# Antibody changes against ribosomal protein bL17

The target is large ribosomal subunit protein bL17 from unclassified Elusimicrobiota.

Target sequence: MKTFAGRKLGRPTASRMMMLRNLATSLLQHEKIITTLPRAKELSRYAEKIITAAKGEVPVTARREVSGKVLNRDVQKKLFEVLVPRYSARSGGYTQIVRTGFRTGDSAPMALIRLIP

Starting antibody Fv, numbered sequentially along each chain: VH: QVQLVQSGAEVKKPGASVKVSCKASGYTFTTYLLHWVRQAPGQGLEWMGRINVALDKIKYAPRLQDRVTMTRDTSTSTVYMELSSLRSEDTAVYYCARDSYFDPGMSYWGQGTTVTVSS VL: DVVMTQSPLSLPVTLGQPASISCKSSQSLVDRFGYTDLNWFQQRPGQSPRRLIYEVSNRSSGVPDRFSGSGSGTDFTLKISRVEAEDVGVYYCMQLNDKGTTFGQGTRLEIK

Predicted complex (target, then binder):
């Protein structure tokens, strides 16, 4: 039986990490995306970790920290040149999730996740 | 193109203060870490400290931390270094130098500002 | 506090001959990602310093390939395969990390 809410469930698989990297890259690039509510919640935590790491004091160290999480070079450039300055005075809470209803077919709960302006 | 343009030469008496400016241009000004480095006549380079412009986070060299203050003005893309309680041994050329996220390690330098401290 | 020690401090060289400058750090410069932020700078007379080498061995844009850097851990070397007249100046090694930045004392290269 799997447990939830931070209990030890094992490490994320490489496939799940690739999904998170792709979703985070899209979120950082477009600043909003629509996805399932569970994915939006997980993406929120993951993307906020990336932004926090990018706010490291020493630029080259911060870049090394995020390079394995954001593989697209143009999105990395946006992260450091646009997003870090935007959130320099904010200590977390860089994303917002808004429920948008249910997907036709399987009734999956859906959400909009976006970067705070 | 990337440029770091520093303020002009200064002549000061012992006990005074000096404030040197470094204006950045040619790129997004909030994406860099800026160092101050000085060089006394005939001597080597001495790191004085650094400021992360976006985050307003500063690290001072321990030997100077009681006399040096670094600030920035993001509206003018300018950083400042102020050195107080000047002594004759503070006579030096003062340089600013830039790190960025993708070009680290002081790849760009200002032209230098000569500060002379004499009676 | 990382101390950077260069040798020799004065290096007279015959034109066209190789030159080698040593830089030693008081502690390992390898960071938690496996990188080493050890840089080399050249300062020609009357000029601002110019970065030659970053991350031990990478030449900066526009730096001639006669300049090379090597080393690891605490021991680093800058080599000039064939010294030219324009190479006259002072050479500095530099480390950077989260605690700060320090330079070596400098090595003055002169043509004899």
């Amino acid at each position: 039986m799997k447990t939830f809410a931070g209990r030890k469930l094992g490490r994320p698989t490489a496939s799940r990490m690739m999904m998170l990297r792709n979703l985070a890259t899209s979120l950082l690039q477009h600043e909003k995306i629509i996805t399932t509510l569970p994915r939006a919640k997980e993406l929120s935590r993951y993307a906020e970790k990336i932004i926090t790491a990018a706010k490291g004091e020493v630029p080259v160290t911060a870049r090394r920290e995020v390079s394995g999480k954001v593989l697209n070079r143009d999105v990395q450039k946006k992260l450091f040149e646009v997003l870090v300055p935007r959130y320099s005075a904010r200590s977390g809470g860089y994303t917002q999730i808004v429920r948008t209803g249910f997907r036709t077919g399987d009734s999956a709960p859906m959400a909009l996740i976006r970067l705070i302006p | 193109q990337v440029q770091l343009v520093q303020s002009g030469a200064e002549v000061k008496k012992p006990g005074a203060s000096v404030k040197v400016s470094c204006k950045a241009s040619g790129y997004t000004f909030t994406t860099y870490l800026l160092h101050w480095v000085r060089q006394a006549p005939g001597q080597g380079l001495e790191w004085m400290g650094r400021i992360n412009v976006a985050l307003d986070k500063i690290k001072y060299a321990p030997r100077l931390q009681d006399r040096v203050t670094m600030t920035r003005d993001t509206s003018t893309s300018t950083v400042y270094m102020e050195l107080s309680s000047l002594r004759s041994e503070d006579t030096a050329v003062y340089y600013c130098a830039r790190d960025s996220y993708f070009d680290p390690g002081m790849s760009y330098w200002g032209q230098g500002t000569t500060v002379t401290v004499s009676s | 506090d990382v101390v950077m020690t260069q040798s020799p401090l004065s290096l007279p060289v015959t034109l066209g001959q190789p030159a080698s400058i040593s830089c030693k750090s008081s502690q390992s410069l390898v960071d938690r990602f496996g990188y080493t932020d050890l840089n080399w700078f050249q300062q020609r007379p009357g000029q601002s310093p110019r970065r030659l080498i970053y991350e031990v061995s990478n030449r900066s844009s526009g730096v001639p390939d006669r300049f090379s850097g090597s080393g690891s851990g605490t021991d680093f070397t800058l080599k000039i395969s064939r010294v030219e007249a324009e190479d006259v100046g002072v050479y500095y090694c530099m480390q950077l990390n989260d605690k700060g930045t320090t330079f070596g004392q400098g090595t003055r290269l002169e043509i004899k």

All structures and binding effects here are predicted by computation rather than measured.

## Heavy T to A at position 31, light D to L at position 98

What happens when CDR-H1 and CDR-L3 each lose a polar group?

Predicted binding is about the same, so the starting design remains the baseline. Heavy A31 rests against target E81, as threonine does. Light L98 firms up a faint contact with target V58, while heavy K57 loses target E57.

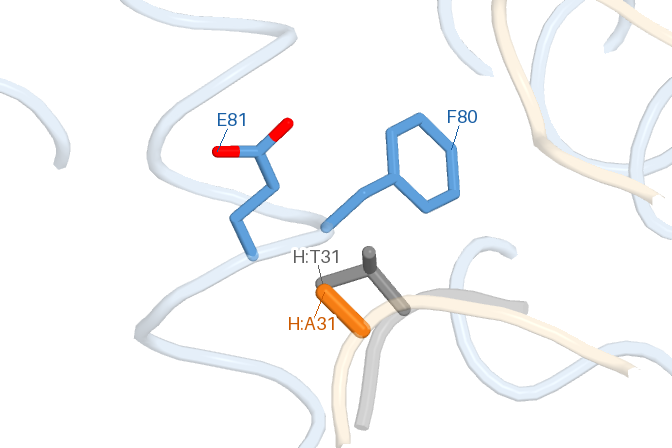
Heavy T to A at position 31, old side chain gray and new orange, with target F80 and E81 in blue. These views use one predicted model apiece and draw its polar contacts as dashes; the discussion ignores those that don't recur across predictions.

## Heavy F to S at position 29

How does serine compare with an aromatic ring in CDR-H1?

It is predicted to strengthen binding, and this mutant becomes the baseline. Heavy F29 has no stable target contact, whereas S29 meets target E81; heavy T31 also gains target F80. A small polar residue may let the loop settle against this helix.

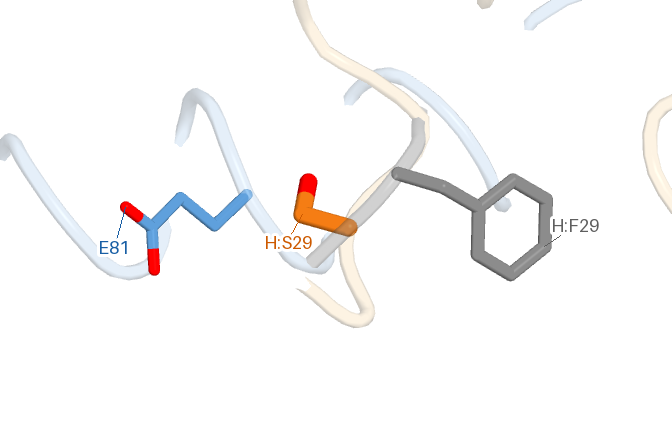
Heavy F to S at position 29, with target E81.

## Heavy S to Q at position 29, heavy F to W at position 102

Do larger side chains in CDR-H1 and CDR-H3 matter?

Predicted binding hardly moves, and the baseline stays. Heavy Q29 still meets target E81, and heavy W102 covers the same patch as phenylalanine: target R63, R73, Q76, K77 and F80. Keeping one position polar and the other aromatic may suffice.

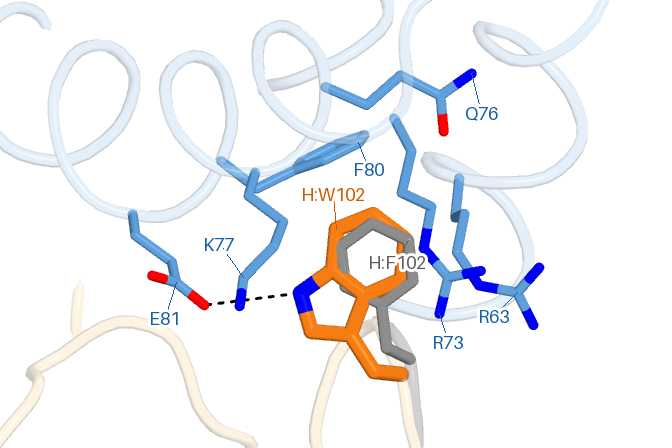
Heavy F to W at position 102, with target R63, R73, Q76, K77, F80 and E81.

## Heavy L to A at position 33, light F to E at position 33

What follows from less bulk in CDR-H1 and another acid in CDR-L1?

The result is a predicted gain, and both changes enter the baseline. Heavy A33 keeps leucine's contact with target P59, and heavy D99 joins it, perhaps using the freed space. Light E33 only grazes target R64 and E65, where phenylalanine packs, and their salt bridges to light D31 and R32 disappear. Heavy T31 also loses target P85, so the contacts do not fully explain the gain.

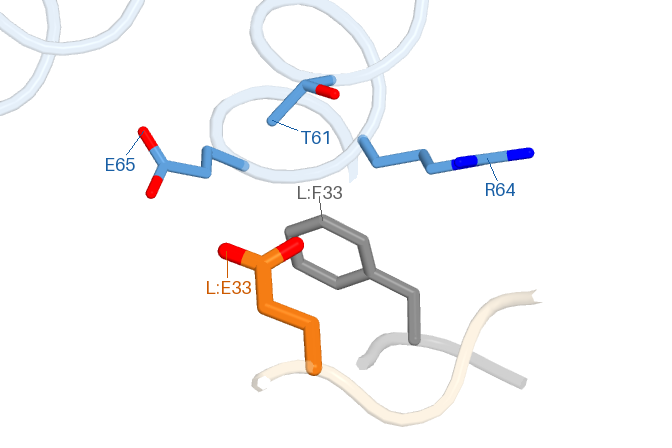
Light F to E at position 33, with target T61, R64 and E65.

## Heavy T to L at position 30, heavy A to Y at position 54

How does added bulk in CDR-H1 and CDR-H2 fare?

It is predicted to weaken binding, so neither change is kept. Heavy L30 loses threonine's faint contact with target P85. Heavy Y54 lies against P85, whereas alanine skims target V84 and S88, and heavy T31 reaches P85 too. These contacts give no clear reason for the loss.

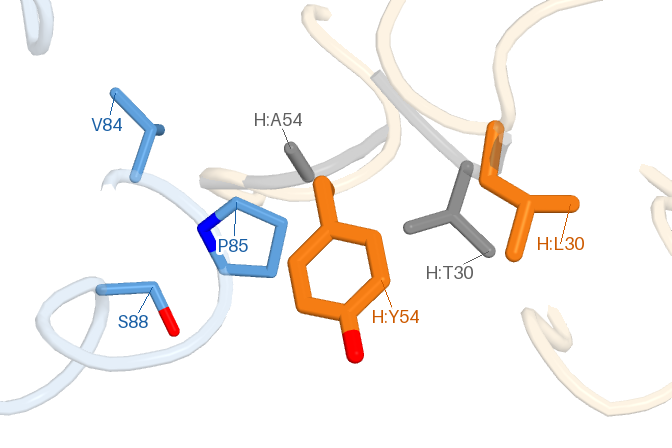
Heavy A to Y at position 54 and T to L at position 30, with target V84, P85 and S88.

## Heavy T to A at position 31, light E to F at position 33

What if CDR-H1 loses a hydroxyl while CDR-L1 regains its ring?

The pair is predicted to boost binding and becomes the baseline. Light F33 again lies against target R64 and E65, and the salt bridges from light D31 and R32 return. Heavy A31 trades threonine's packing and hydrogen bond at target F80 for contact with target E81, whose backbone now hydrogen-bonds to heavy S29. The ring may help align the charged pairs, though either change could contribute.

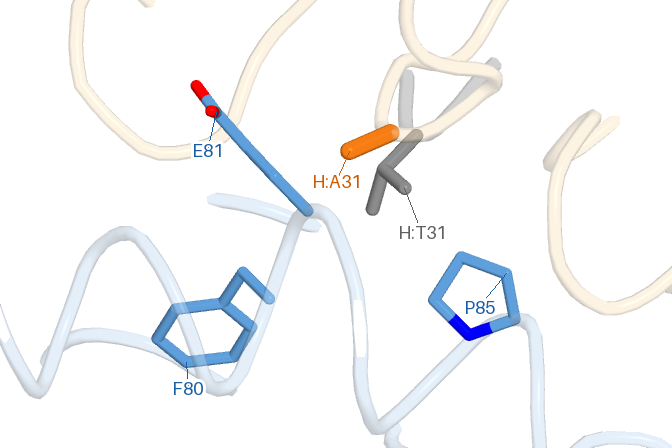
Heavy T to A at position 31, with target F80, E81 and P85.

## Heavy R to Y at position 50, heavy L to H at position 55

What do two polar rings do in CDR-H2?

They bring a large predicted loss, and the baseline stands. Heavy Y50 touches target E57 and V58 but cannot reproduce arginine's salt bridge to E57. Heavy H55 hydrogen-bonds to the backbone of target K55 and G56, yet gives up leucine's contact with target V84. The heavy S29 hydrogen bond also goes. The new bonds apparently cannot offset the lost charge pairing or nonpolar packing.

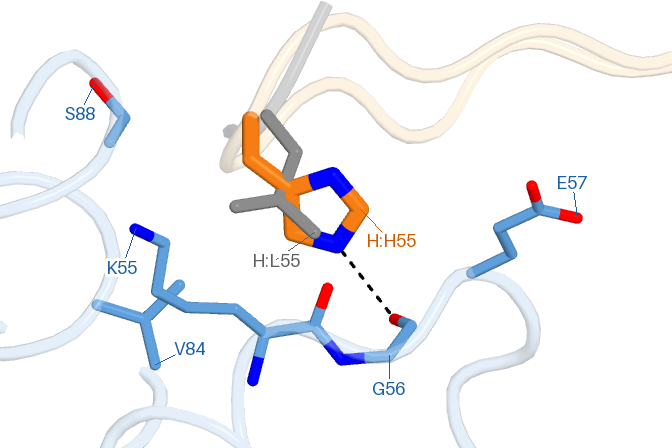
Heavy L to H at position 55, with target K55, G56, E57, V84 and S88.

## Heavy R to N at position 50, heavy I to K at position 58

Does moving a positive charge within CDR-H2 make a difference?

Little is predicted to change, and the baseline is retained. Heavy N50 merely brushes target E57, and heavy K58 lacks isoleucine's marginal contact there. Both the heavy R50 salt bridge and the heavy S29 hydrogen bond vanish, so neither seems essential. The previous mutant's loss may therefore stem from tyrosine's bulk or from replacing heavy L55.

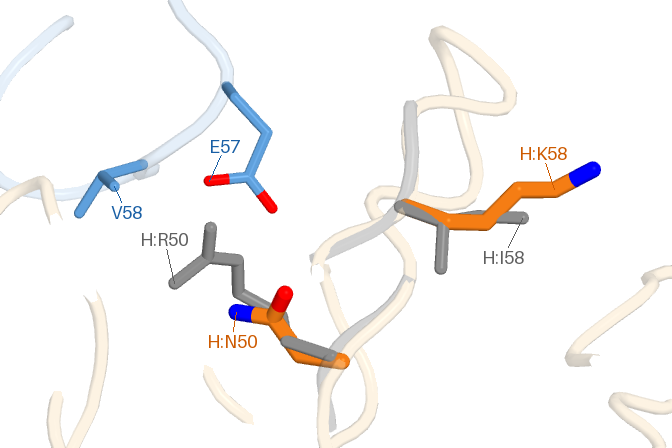
Heavy R to N at position 50 and I to K at position 58, with target E57 and V58.

## Heavy S to F at position 29, light R to K at position 32

What comes of restoring the CDR-H1 ring and exchanging basic residues in CDR-L1?

This mutant is predicted to diminish binding and is set aside. Light K32 preserves the salt bridge with target E65, but heavy F29 loses serine's packing and hydrogen bond at target E81. Heavy position 29 is the likelier cause, given the earlier gain from serine alone.

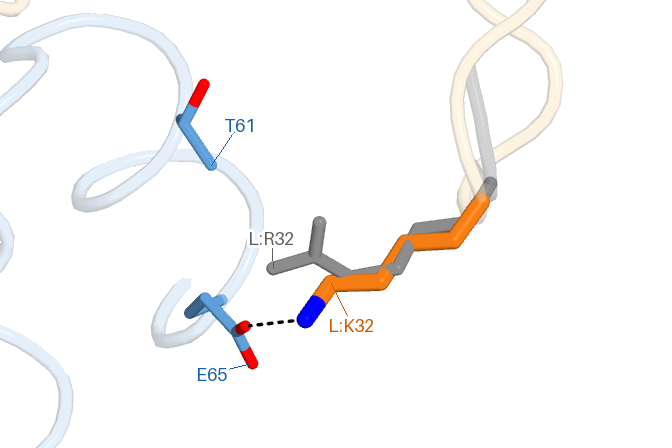
Light R to K at position 32, with target T61 and E65.

## Heavy L to Y at position 55, light R to N at position 32

How does a ring in CDR-H2 combine with a neutral amide in CDR-L1?

Binding is predicted to weaken sharply, and neither change is carried forward. Heavy Y55 keeps target K55 and S88 but, like histidine, misses target V84. Light N32, shorter and uncharged, forfeits the salt bridge to target E65, and the heavy S29 hydrogen bond is lost. Either change could be responsible.

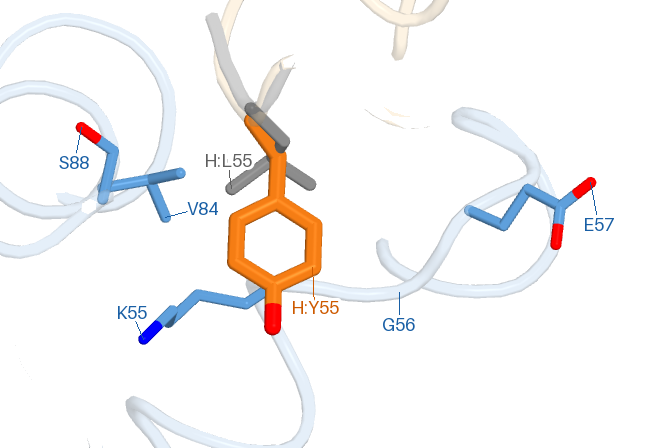
Heavy L to Y at position 55, with target K55, G56, E57, V84 and S88.

## Heavy S to L at position 29, heavy A to L at position 33

What happens when leucines replace two small CDR-H1 residues?

A large predicted loss follows, leaving the baseline in place. Heavy L29 loses serine's hold on target E81, while heavy L33 touches target P59 just as alanine does. This suggests that the loop accommodates nonpolar bulk poorly, although each position's share is unresolved.

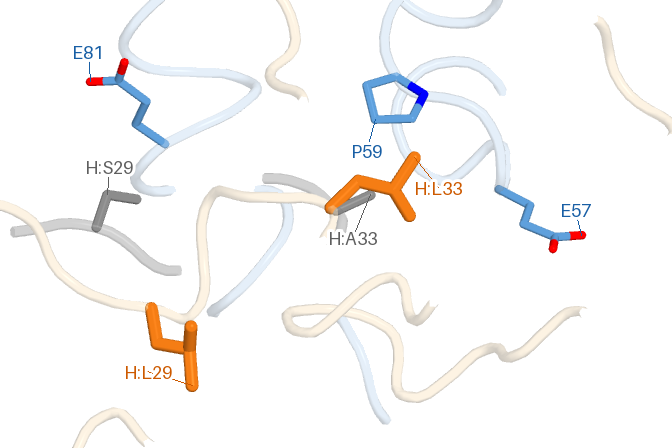
Heavy A to L at position 33 and S to L at position 29, with target E57, P59 and E81.

## Heavy S to D at position 100

Does an extra negative charge in CDR-H3 register?

Predicted binding stays level, and serine is kept. Heavy S100 grazes target P59 and V60, and D100 grazes only P59, with no charged target partner. The heavy S29 hydrogen bond disappears, again without evident cost.

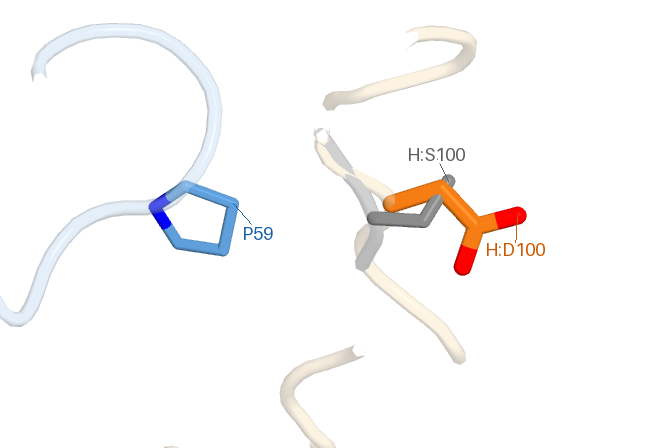
Heavy S to D at position 100, with target P59.

## Light R to K at position 32, light D to L at position 98

How do lysine in CDR-L1 and leucine in CDR-L3 behave together?

They leave predicted binding essentially unchanged, so the baseline holds. Light K32 maintains the salt bridge to target E65. Light L98 exchanges aspartate's hydrogen bond to target T61 for packing against target V58 and T61, possibly an even trade.

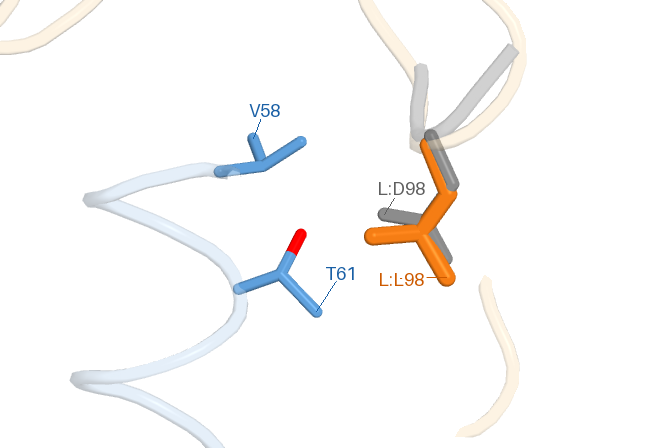
Light D to L at position 98, with target V58 and T61.

## Heavy S to F at position 29, light L to F at position 96

What does phenylalanine do in both CDR-H1 and CDR-L3?

The pair is predicted to diminish binding and is dropped. Light F96 sits against target V58 and V60, which leucine only skims, but heavy F29 again loses target E81. Any benefit from the new packing seems too small to compensate.

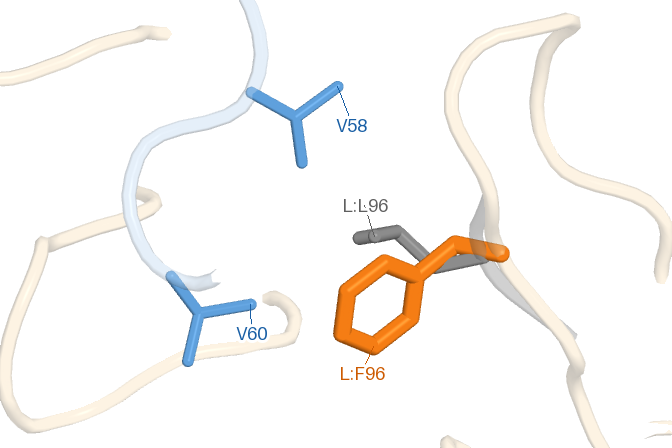
Light L to F at position 96, with target V58 and V60.

## The best design and what the predictions favor

The last baseline is the best design, with a large predicted gain in binding over the start and a confidently modelled interface. It carries three heavy changes: F to S at position 29, T to A at position 31 and L to A at position 33. The light chain ends as it begins.

Final sequence: VH: QVQLVQSGAEVKKPGASVKVSCKASGYTSTAYALHWVRQAPGQGLEWMGRINVALDKIKYAPRLQDRVTMTRDTSTSTVYMELSSLRSEDTAVYYCARDSYFDPGMSYWGQGTTVTVSS VL: DVVMTQSPLSLPVTLGQPASISCKSSQSLVDRFGYTDLNWFQQRPGQSPRRLIYEVSNRSSGVPDRFSGSGSGTDFTLKISRVEAEDVGVYYCMQLNDKGTTFGQGTRLEIK

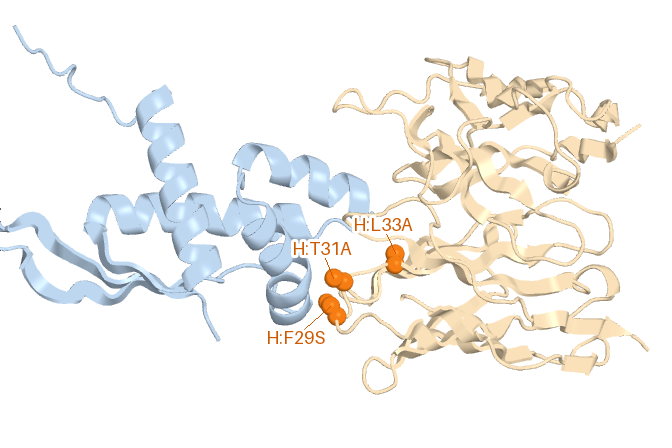
The final complex, target pale blue and binder pale orange, with side chains that differ from the start as orange spheres.

The predictions favor a polar residue, S or Q, at heavy position 29 beside target E81. Alanine appears to suit heavy positions 31 and 33, against target E81 and P59, though neither is tested alone. They also favor aliphatic heavy L55 against target V84, and accept F or W at heavy position 102 on the patch around target F80. Heavy Y101 and P104, never varied, add packing around target P59 and V60.

In the light chain, the favored arrangement places R or K at position 32 opposite target E65, and surrounds target R64 with aromatic F33 and Y35 and acidic D31, D37 and E55. Heavy position 100 and light position 98 appear tolerant.

The predictions argue most clearly against bulky nonpolar residues at heavy position 29. On evidence from paired changes only, they also discourage leucine at heavy positions 30 and 33, rings at heavy positions 50, 54 and 55, and removing the positive charge at light position 32.